The binder covers a largely hydrophobic β-strand of HCP oxidoreductase, an NADH-dependent enzyme from Enterobacteriaceae, along with the loops and helices beside it. Nothing here has been measured in a lab: every structure and every outcome is computed.

Target sequence: MTMPTNQCPWRMQVHHITQETPDVWTISLICHDYYPYRAGQYALVSVRNSAETLRAYTISSTPGVSEYITLTVRRIDDGVGSQWLTRDVKRGDYLWLSDAMGEFTCDDKAEDKFLLLAAGCGVTPIMSMRRWLAKNRPQADVRVIYNVRTPQDVIFRR

Starting minibinder, 65 residues: MNTSRLIFFVLNDNGKRDRLPVRITDETADVRVEDENRGRYVEFTIPREDLGDFIRSFADEVLSQ

Here is the predicted structure of the unmutated complex.
């Protein structure tokens, strides 16, 4: 199976697909080589293994914790990548990913306290970070606020 | 030591991804707002007692979008 573009050199095989909600799926991938990534990063996926159509997806798994590399994808009307990933991709298929990208990461920080705030489906990188911090920074005070109601869930109450 | 460090991570459905490392002393909070989408940051210092209200206001603004 031929690499579709030099931007996506990492071939991964779909191990299984889990529907999380009526419109969100998680695709669990196996890479036979070590795929370096950090909690909070994303990767480009070659849509339909094409050279020209690339779409970014947050890596929802946690390095050093998760068994598989996972992408968690919301199906969007007219979204060519999300439609393909959630409707056409099956167990055993191959996907091609870019190197992991992005600086929304927590592993280079030595802070005592982490406050993680996510609205909507943006929770995925936050949960990856939460798991990483639980393993690698067990002494840190980590607070997560998901799908926001009010800032009163912030840790700086009097 | 009289300092502590907090980092605040904020993201929403509109692709906003901010990291806010904060250094807290007895008197001040030194805040850096890192905007991944723009590749830039802003730094400023506020009185320590104002930090809670700042975080609350920042969260409200981001999460109302």
């Amino acid at each position: 199976m031929t690499m579709p573009t030099n931007q996506c050199p990492w071939r991964m095989q779909v191990h299984h697909i889990t529907q999380e909600t009526p419109d969100v799926w998680t695709i669990s991938l196996i890479c036979h080589d070590y795929y370096p990534y950090r909690a909070g990063q994303y990767a480009l996926v070659s849509v339909r293994n094409s050279a020209e159509t690339l779409r970014a997806y947050t890596i929802s798994s946690t390095p050093g914790v998760s068994e598989y590399i996972t992408l968690t994808v919301r199906r969007i009307d007219d979204g060519v990548g999300s439609q393909w990933l959630t409707r056409d991709v099956k167990r055993g298929d191959y996907l091609w990913l870019s190197d992991a990208m992005g600086e929304f990461t927590c592993d280079d920080k030595a802070e005592d306290k982490f406050l993680l705030l996510a609205a909507g489906c943006g929770v995925t990188p936050i949960m990856s970070m939460r798991r990483w911090l639980a393993k690698n920074r067990p002494q840190a005070d980590v607070r997560v606020i998901y799908n926001v109601r009010t800032p009163q869930d912030v840790i700086f109450r009097r | 030591m009289n300092t502590s460090r907090l980092i605040f991570f904020v993201l929403n459905d509109n692709g906003k991804r901010d990291r806010l490392p904060v250094r807290i002393t007895d008197e001040t909070a030194d805040v850096r707002v890192e905007d991944e989408n723009r590749g830039r940051y802003v730094e400023f210092t506020i009185p320590r007692e104002d930090l809670g209200d700042f975080i609350r206001s920042f969260a409200d603004e981001v999460l109302s979008q």

The binder's first strand, from R5 to L11, pairs through backbone hydrogen bonds with the target's D112 to A119. Its second strand and the loop carrying E36 lie against target F104, while its helix reaches target L117, P151 and F156. Each design is made from the parent, the best design so far, and ranked against it.

With F9N+V10L in place, the binder is predicted to bind the target far worse. In the parent, F9 sits among target F104, F114, L116 and M129, and V10 touches L117 from the other face of the strand. The variant has no reliable bound model. A small polar amide is probably a poor replacement for a ring in such a greasy site, though the two substitutions are not tested separately.

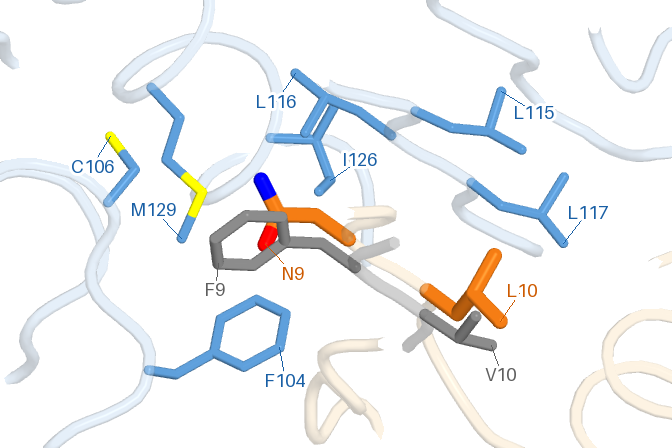
F9N+V10L laid onto the parent's pose, with old side chains in gray, new ones in orange and target residues, including F104, L116, L117 and M129, in blue. In every panel, a dashed line is a polar contact in that particular model; a bond that most other predictions lack is treated as absent in the text.

The complex between the target and the L11F+R17Y variant is predicted to be much looser than the parent's. Binder L11 fits against target F104, A118, G122 and I126, while R17, on the second strand, lies on F104 and hydrogen-bonds to target T58. With both replaced, the binder's placement becomes uncertain. The aromatic rings may crowd the space around F104, and either could be responsible.

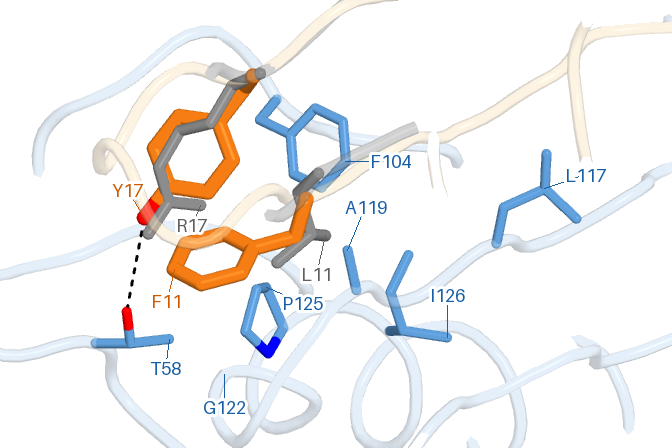
L11F+R17Y beside target T58, F104, G122 and I126.

Consider L63K. It is expected to hurt binding. L63, near the end of the binder's helix, rests on target L117, A119 and V148, and the lysine variant finds no dependable position. The likely cost is bringing a charge onto a nonpolar patch.

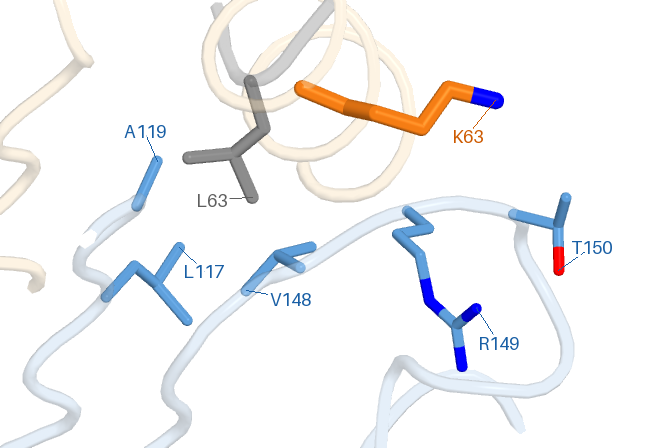
L63K near target L117, A119 and V148.

With F8V in place, the binder is predicted to bind better, and this design becomes the parent. Valine touches the same target residues as phenylalanine, L115 and L117, while elsewhere binder R19 loses its salt bridge to target D108. The contacts do not explain the gain. Valine's preference for β-strands may help, or its smaller hydrophobic side chain may fit more easily.

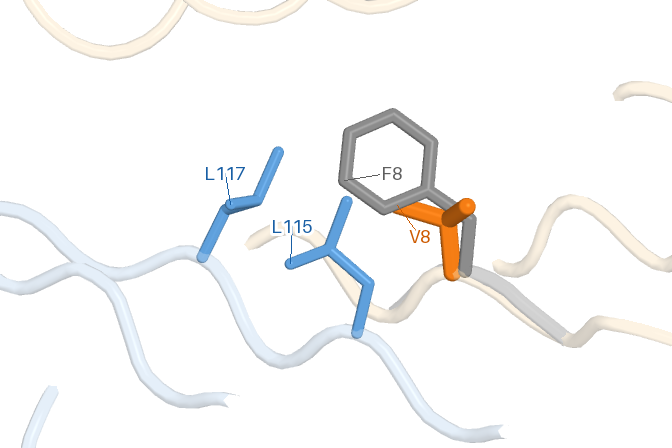
F8V against target L115 and L117.

The I7E+R17Q variant is modelled as binding less tightly than the parent. E7 keeps the isoleucine's strand pairing and its contacts with target K109, E111 and F114, but puts a negative charge close to E111. Q17 lies on target F104 as the arginine does. Among other shifts, binder V8 loses contact with target L117 and binder D60 meets P151. Repulsion at position 7 is a reasonable explanation, although this pair cannot establish it.

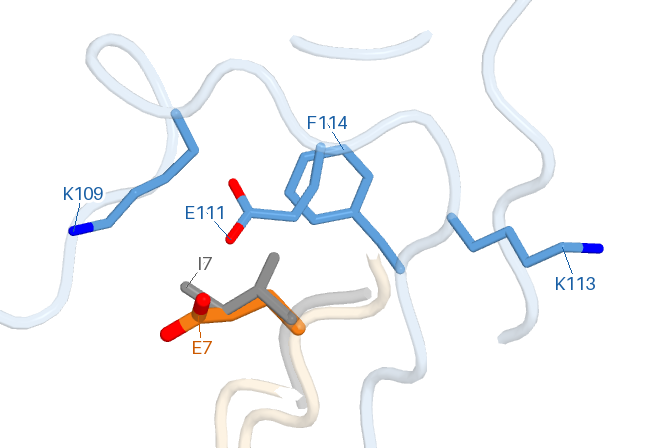
I7E among target K109, E111, K113 and F114.

Take I7W. It is predicted to weaken binding. Tryptophan retains the contacts with target K109, E111 and F114 and the backbone bonds to K113 and L115, but binder R19 loses its hydrogen bond to the T105 backbone. With so little changing, the cause is unclear; a compact, β-branched side chain may simply suit this strand position better.

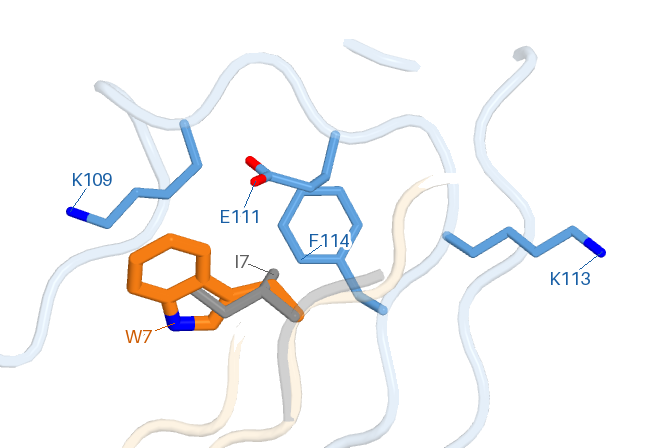
I7W among target K109, E111, K113 and F114.

With R17V in place, the binder is expected to bind far worse. The parent's arginine lies against target F104, whereas the valine variant cannot be placed with confidence. A short, branched side chain may be unable to cover that ring as a long, flexible one does.

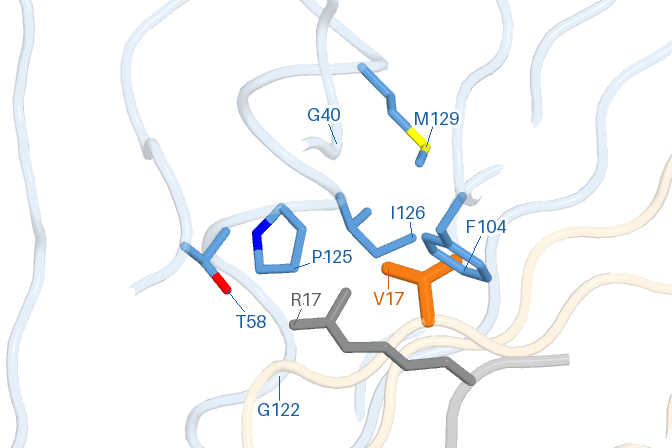
R17V overlaid on the parent's pose, near target T58, F104 and P125.

The complex with the R17P+E36D variant is predicted to be much weaker than the parent's. Both original residues touch target F104, and E36 also hydrogen-bonds from its loop to the E103 backbone. No trustworthy bound arrangement emerges for the variant. Proline could distort the binder's second strand and aspartate shortens the loop's reach, but their shares of the loss are unknown.

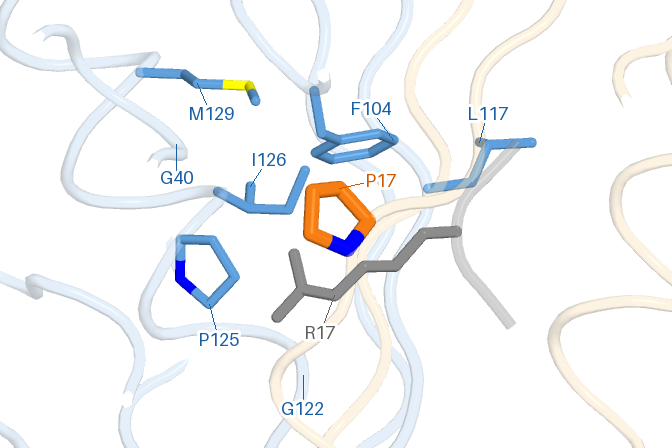
R17P overlaid on the parent's pose, near target F104, G122 and P125.

Next is I7P+D18Y. It is predicted to hurt binding badly, leaving the binder's position unresolved. I7 makes backbone hydrogen bonds with target K113 and L115, while D18, on the second strand, only grazes F104. Proline lacks the backbone NH that strand pairing uses, which offers one explanation, but the tyrosine could also contribute.

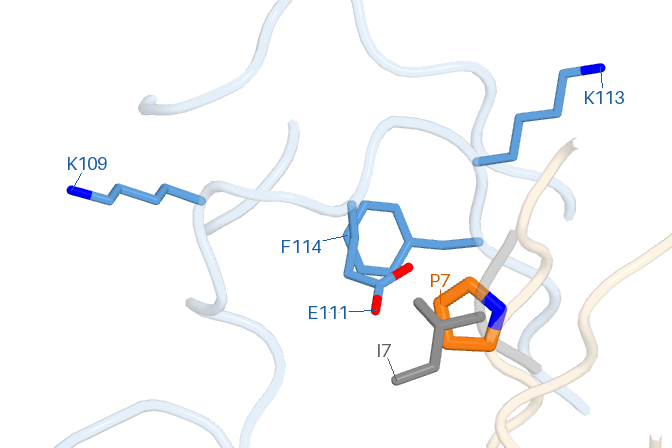
I7P beside target K109, E111, K113 and F114.

With E36I in place, the binder is predicted to bind better, and the substitution joins F8V in the parent. Isoleucine gives up the glutamate's hydrogen bond to the target's E103 backbone and rests against both E103 and F104. Binder L6 and L11 lose contact with target F114 and I126, respectively. A nonpolar side chain probably suits the F104 ring better, and it removes an acid from the neighbourhood of E103.

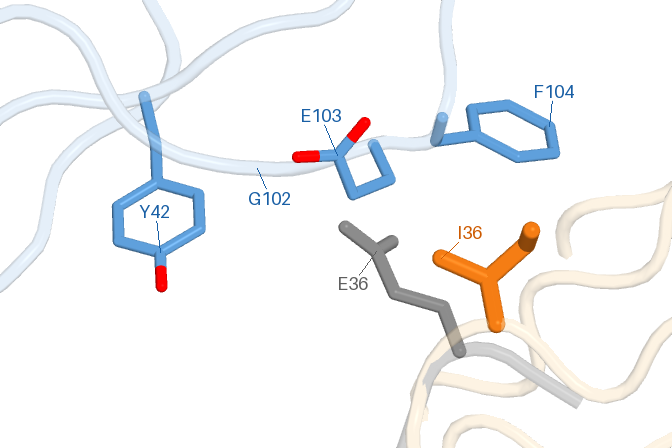
E36I beside target Y42, G102, E103 and F104.

The V8R variant is computed to bind far less tightly than the parent. V8 sits against target L115 and L117, and with arginine there the complex has no well-defined geometry. A long, charged side chain is probably hard to accommodate against these leucines in the middle of the paired strand.

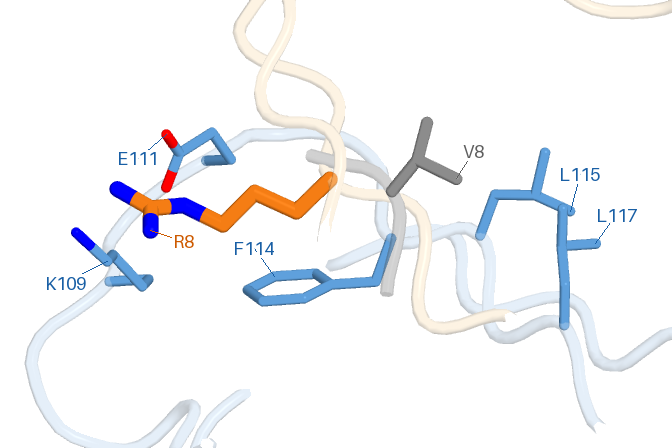
V8R laid onto the parent's pose, near target F114, L115 and L117.

Consider D18Y alone. It is expected to weaken binding greatly, and it gives no reliable bound model. Since binder D18 hardly reaches target F104, its contacts do not account for this. The result also cautions against blaming proline alone for I7P+D18Y.

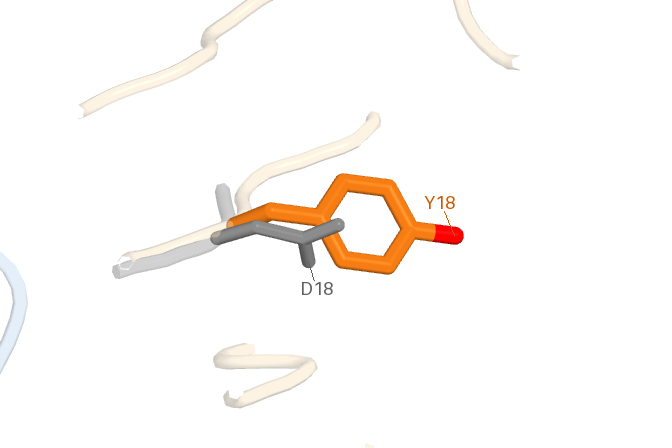
D18Y laid onto the parent's pose, with no target residue close enough to be drawn.

With D13I+L63V in place, predicted binding is far worse and the binder's placement is uncertain. D13, in the loop after the first strand, touches target G120 and hydrogen-bonds to the C121 backbone, while L63 covers L117, A118 and A119. An isoleucine side chain cannot make that hydrogen bond, and valine has less reach than leucine. Either change, or both, could matter.

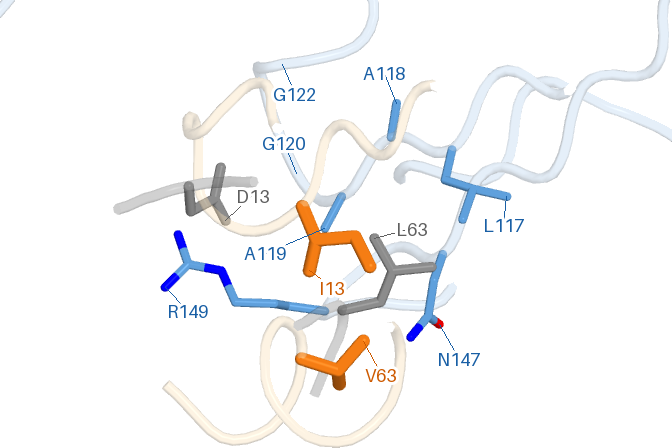
D13I+L63V overlaid on the parent's pose, near target L117, A118, A119 and G120.

The complex with the F9N+R19K variant is predicted to be much looser than the parent's, with no settled arrangement. The pair removes the ring nestled among target F104, F114, L116 and M129, and the second-strand arginine that hydrogen-bonds to the E103 and T105 backbone. Both designs containing F9N fare very poorly, which points toward the ring, but neither isolates it.

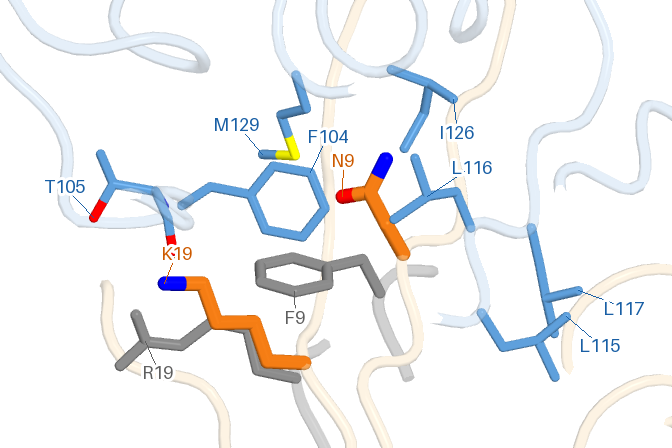
F9N+R19K overlaid on the parent's pose, near target F104, T105, L116 and M129.

Take N12L. It leaves predicted binding about the same, so the parent stays. At the end of the first strand, asparagine and leucine alike only brush target A119. Nearby contacts shift in both directions: binder L11 regains target I126, for example, while L63 loses A119. The side chain at position 12 appears to contribute little.

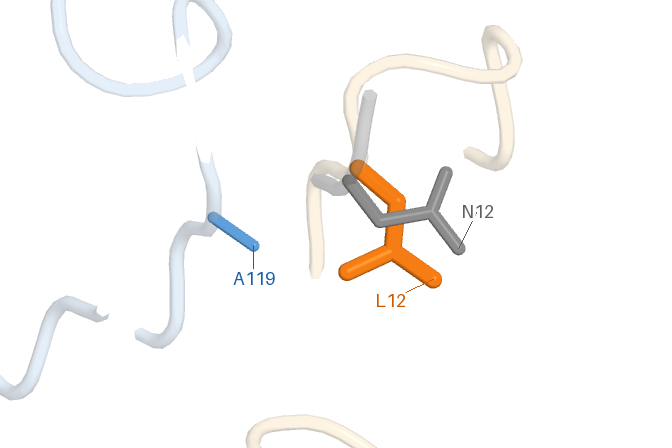
N12L next to target A119.

With V10I+L11A in place, the binder is predicted to bind far better, and both substitutions are carried forward. I10 stays on target L117. A11 keeps the backbone bonds to L117 and A119 and the contacts with F104 and G122, and touches I126 where leucine touches P125. Further along, binder N12 gains a backbone hydrogen bond with target G122, and D13 gains one with A119 as well as a salt bridge to target R74. Binder R19 comes off F104. The smaller alanine may let the strand's end settle closer, while isoleucine may fill the space at L117 better; the credit belongs to the pair.

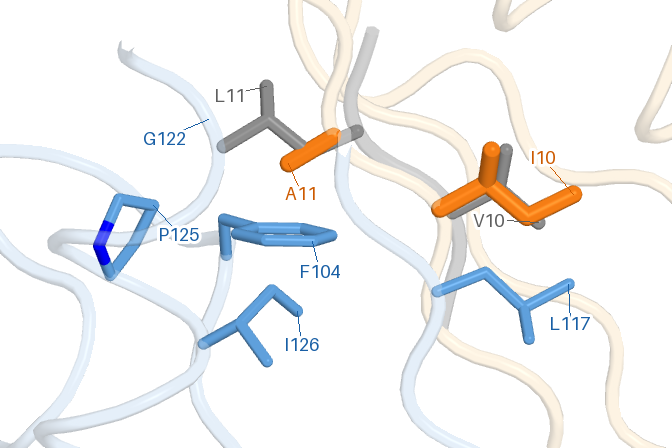
V10I+L11A against target F104, L117, G122, P125 and I126.

The R56V+L63F variant is modelled as binding about as tightly as the parent and is not kept. On the binder's helix, R56 touches target P151 and Q152, whereas V56 touches V148, T150 and P151. F63 covers L117, A118 and A119 just as leucine does. The helix seems to tolerate these hydrophobic replacements, although opposing effects could be cancelling.

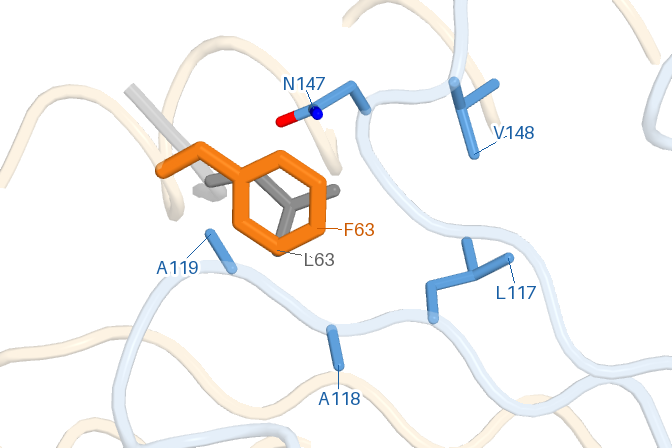
L63F near target L117, A118, A119 and V148.

Next is L63R. It is predicted to hurt binding. Arginine leaves the leucine's patch on target L117, A118 and A119 and touches N147 instead, and binder N12 loses its backbone bond with G122. Together with L63K, this suggests that the patch needs nonpolar cover and accommodates a positive charge poorly.

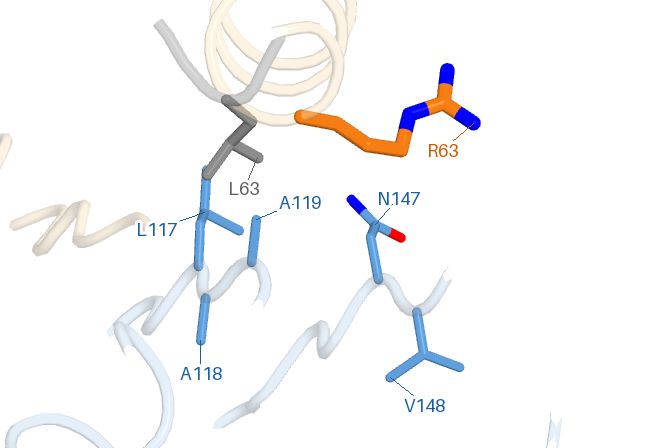
L63R near target L117, A119, N147 and V148.

With R17Q+I46L in place, the binder is expected to bind about the same, and the parent is retained. Glutamine preserves the arginine's contact with target F104, and position 46, on the binder's fourth strand, makes no consistent target contact with either side chain. A positive charge at 17 therefore seems dispensable here. That makes I7E the likelier cause of the loss with I7E+R17Q, though the parents differ.

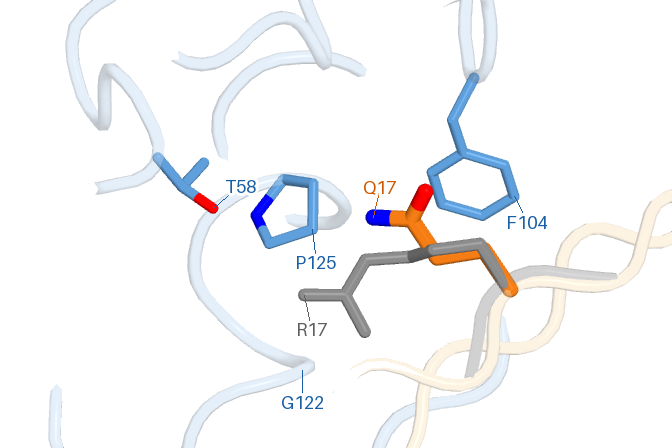
R17Q beside target T58, F104, G122 and P125.

The best design in the series is F8V+V10I+L11A+E36I. It ranks far above the start, and its interface is predicted with confidence.

Final sequence: MNTSRLIVFIANDNGKRDRLPVRITDETADVRVEDINRGRYVEFTIPREDLGDFIRSFADEVLSQ

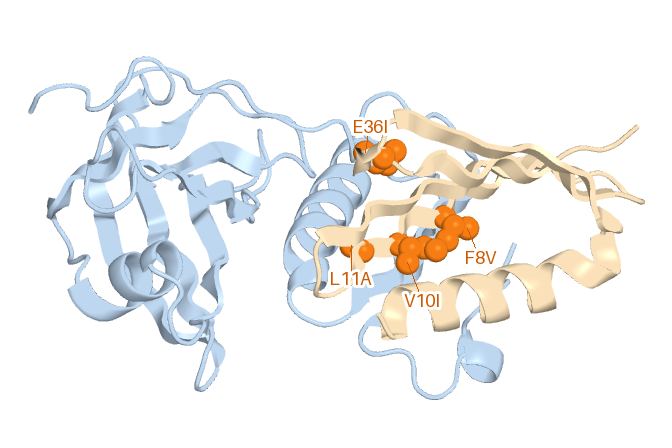
The whole final complex, with the target in pale blue, the binder in pale orange and the side chains of F8V+V10I+L11A+E36I as orange spheres.

Against this target, the predictions favor a binder strand that pairs continuously with target D112 to A119 and carries hydrophobic side chains of the right size. Isoleucine suits binder position 7 better than tryptophan, and valine suits position 8 better than phenylalanine. The large ring appears to belong at 9, among target F104, F114, L116 and M129. Isoleucine at 10 together with alanine at 11 is strongly favored, and in that setting binder D13 reaches target R74 while also bonding to the target backbone.

Around target F104, the predictions favor isoleucine over glutamate at binder position 36, and a long, flexible side chain such as arginine or glutamine at 17. The best design also keeps R19, which bonds to the target's E103 and T105 backbone, and D18, whose replacement by tyrosine is costly for reasons the contacts do not show. On the helix, position 63 does best with leucine, or possibly phenylalanine, over target L117 to A119.

The clearest things to avoid are a positive charge at binder position 8 or 63, tryptophan at 7, valine at 17 and tyrosine at 18. On the weaker evidence of paired substitutions, the predictions also disfavor proline in the interface strands, an acid at 7, a small polar residue at 9, aromatic rings at 11 and 17 together, and isoleucine at 13 combined with valine at 63.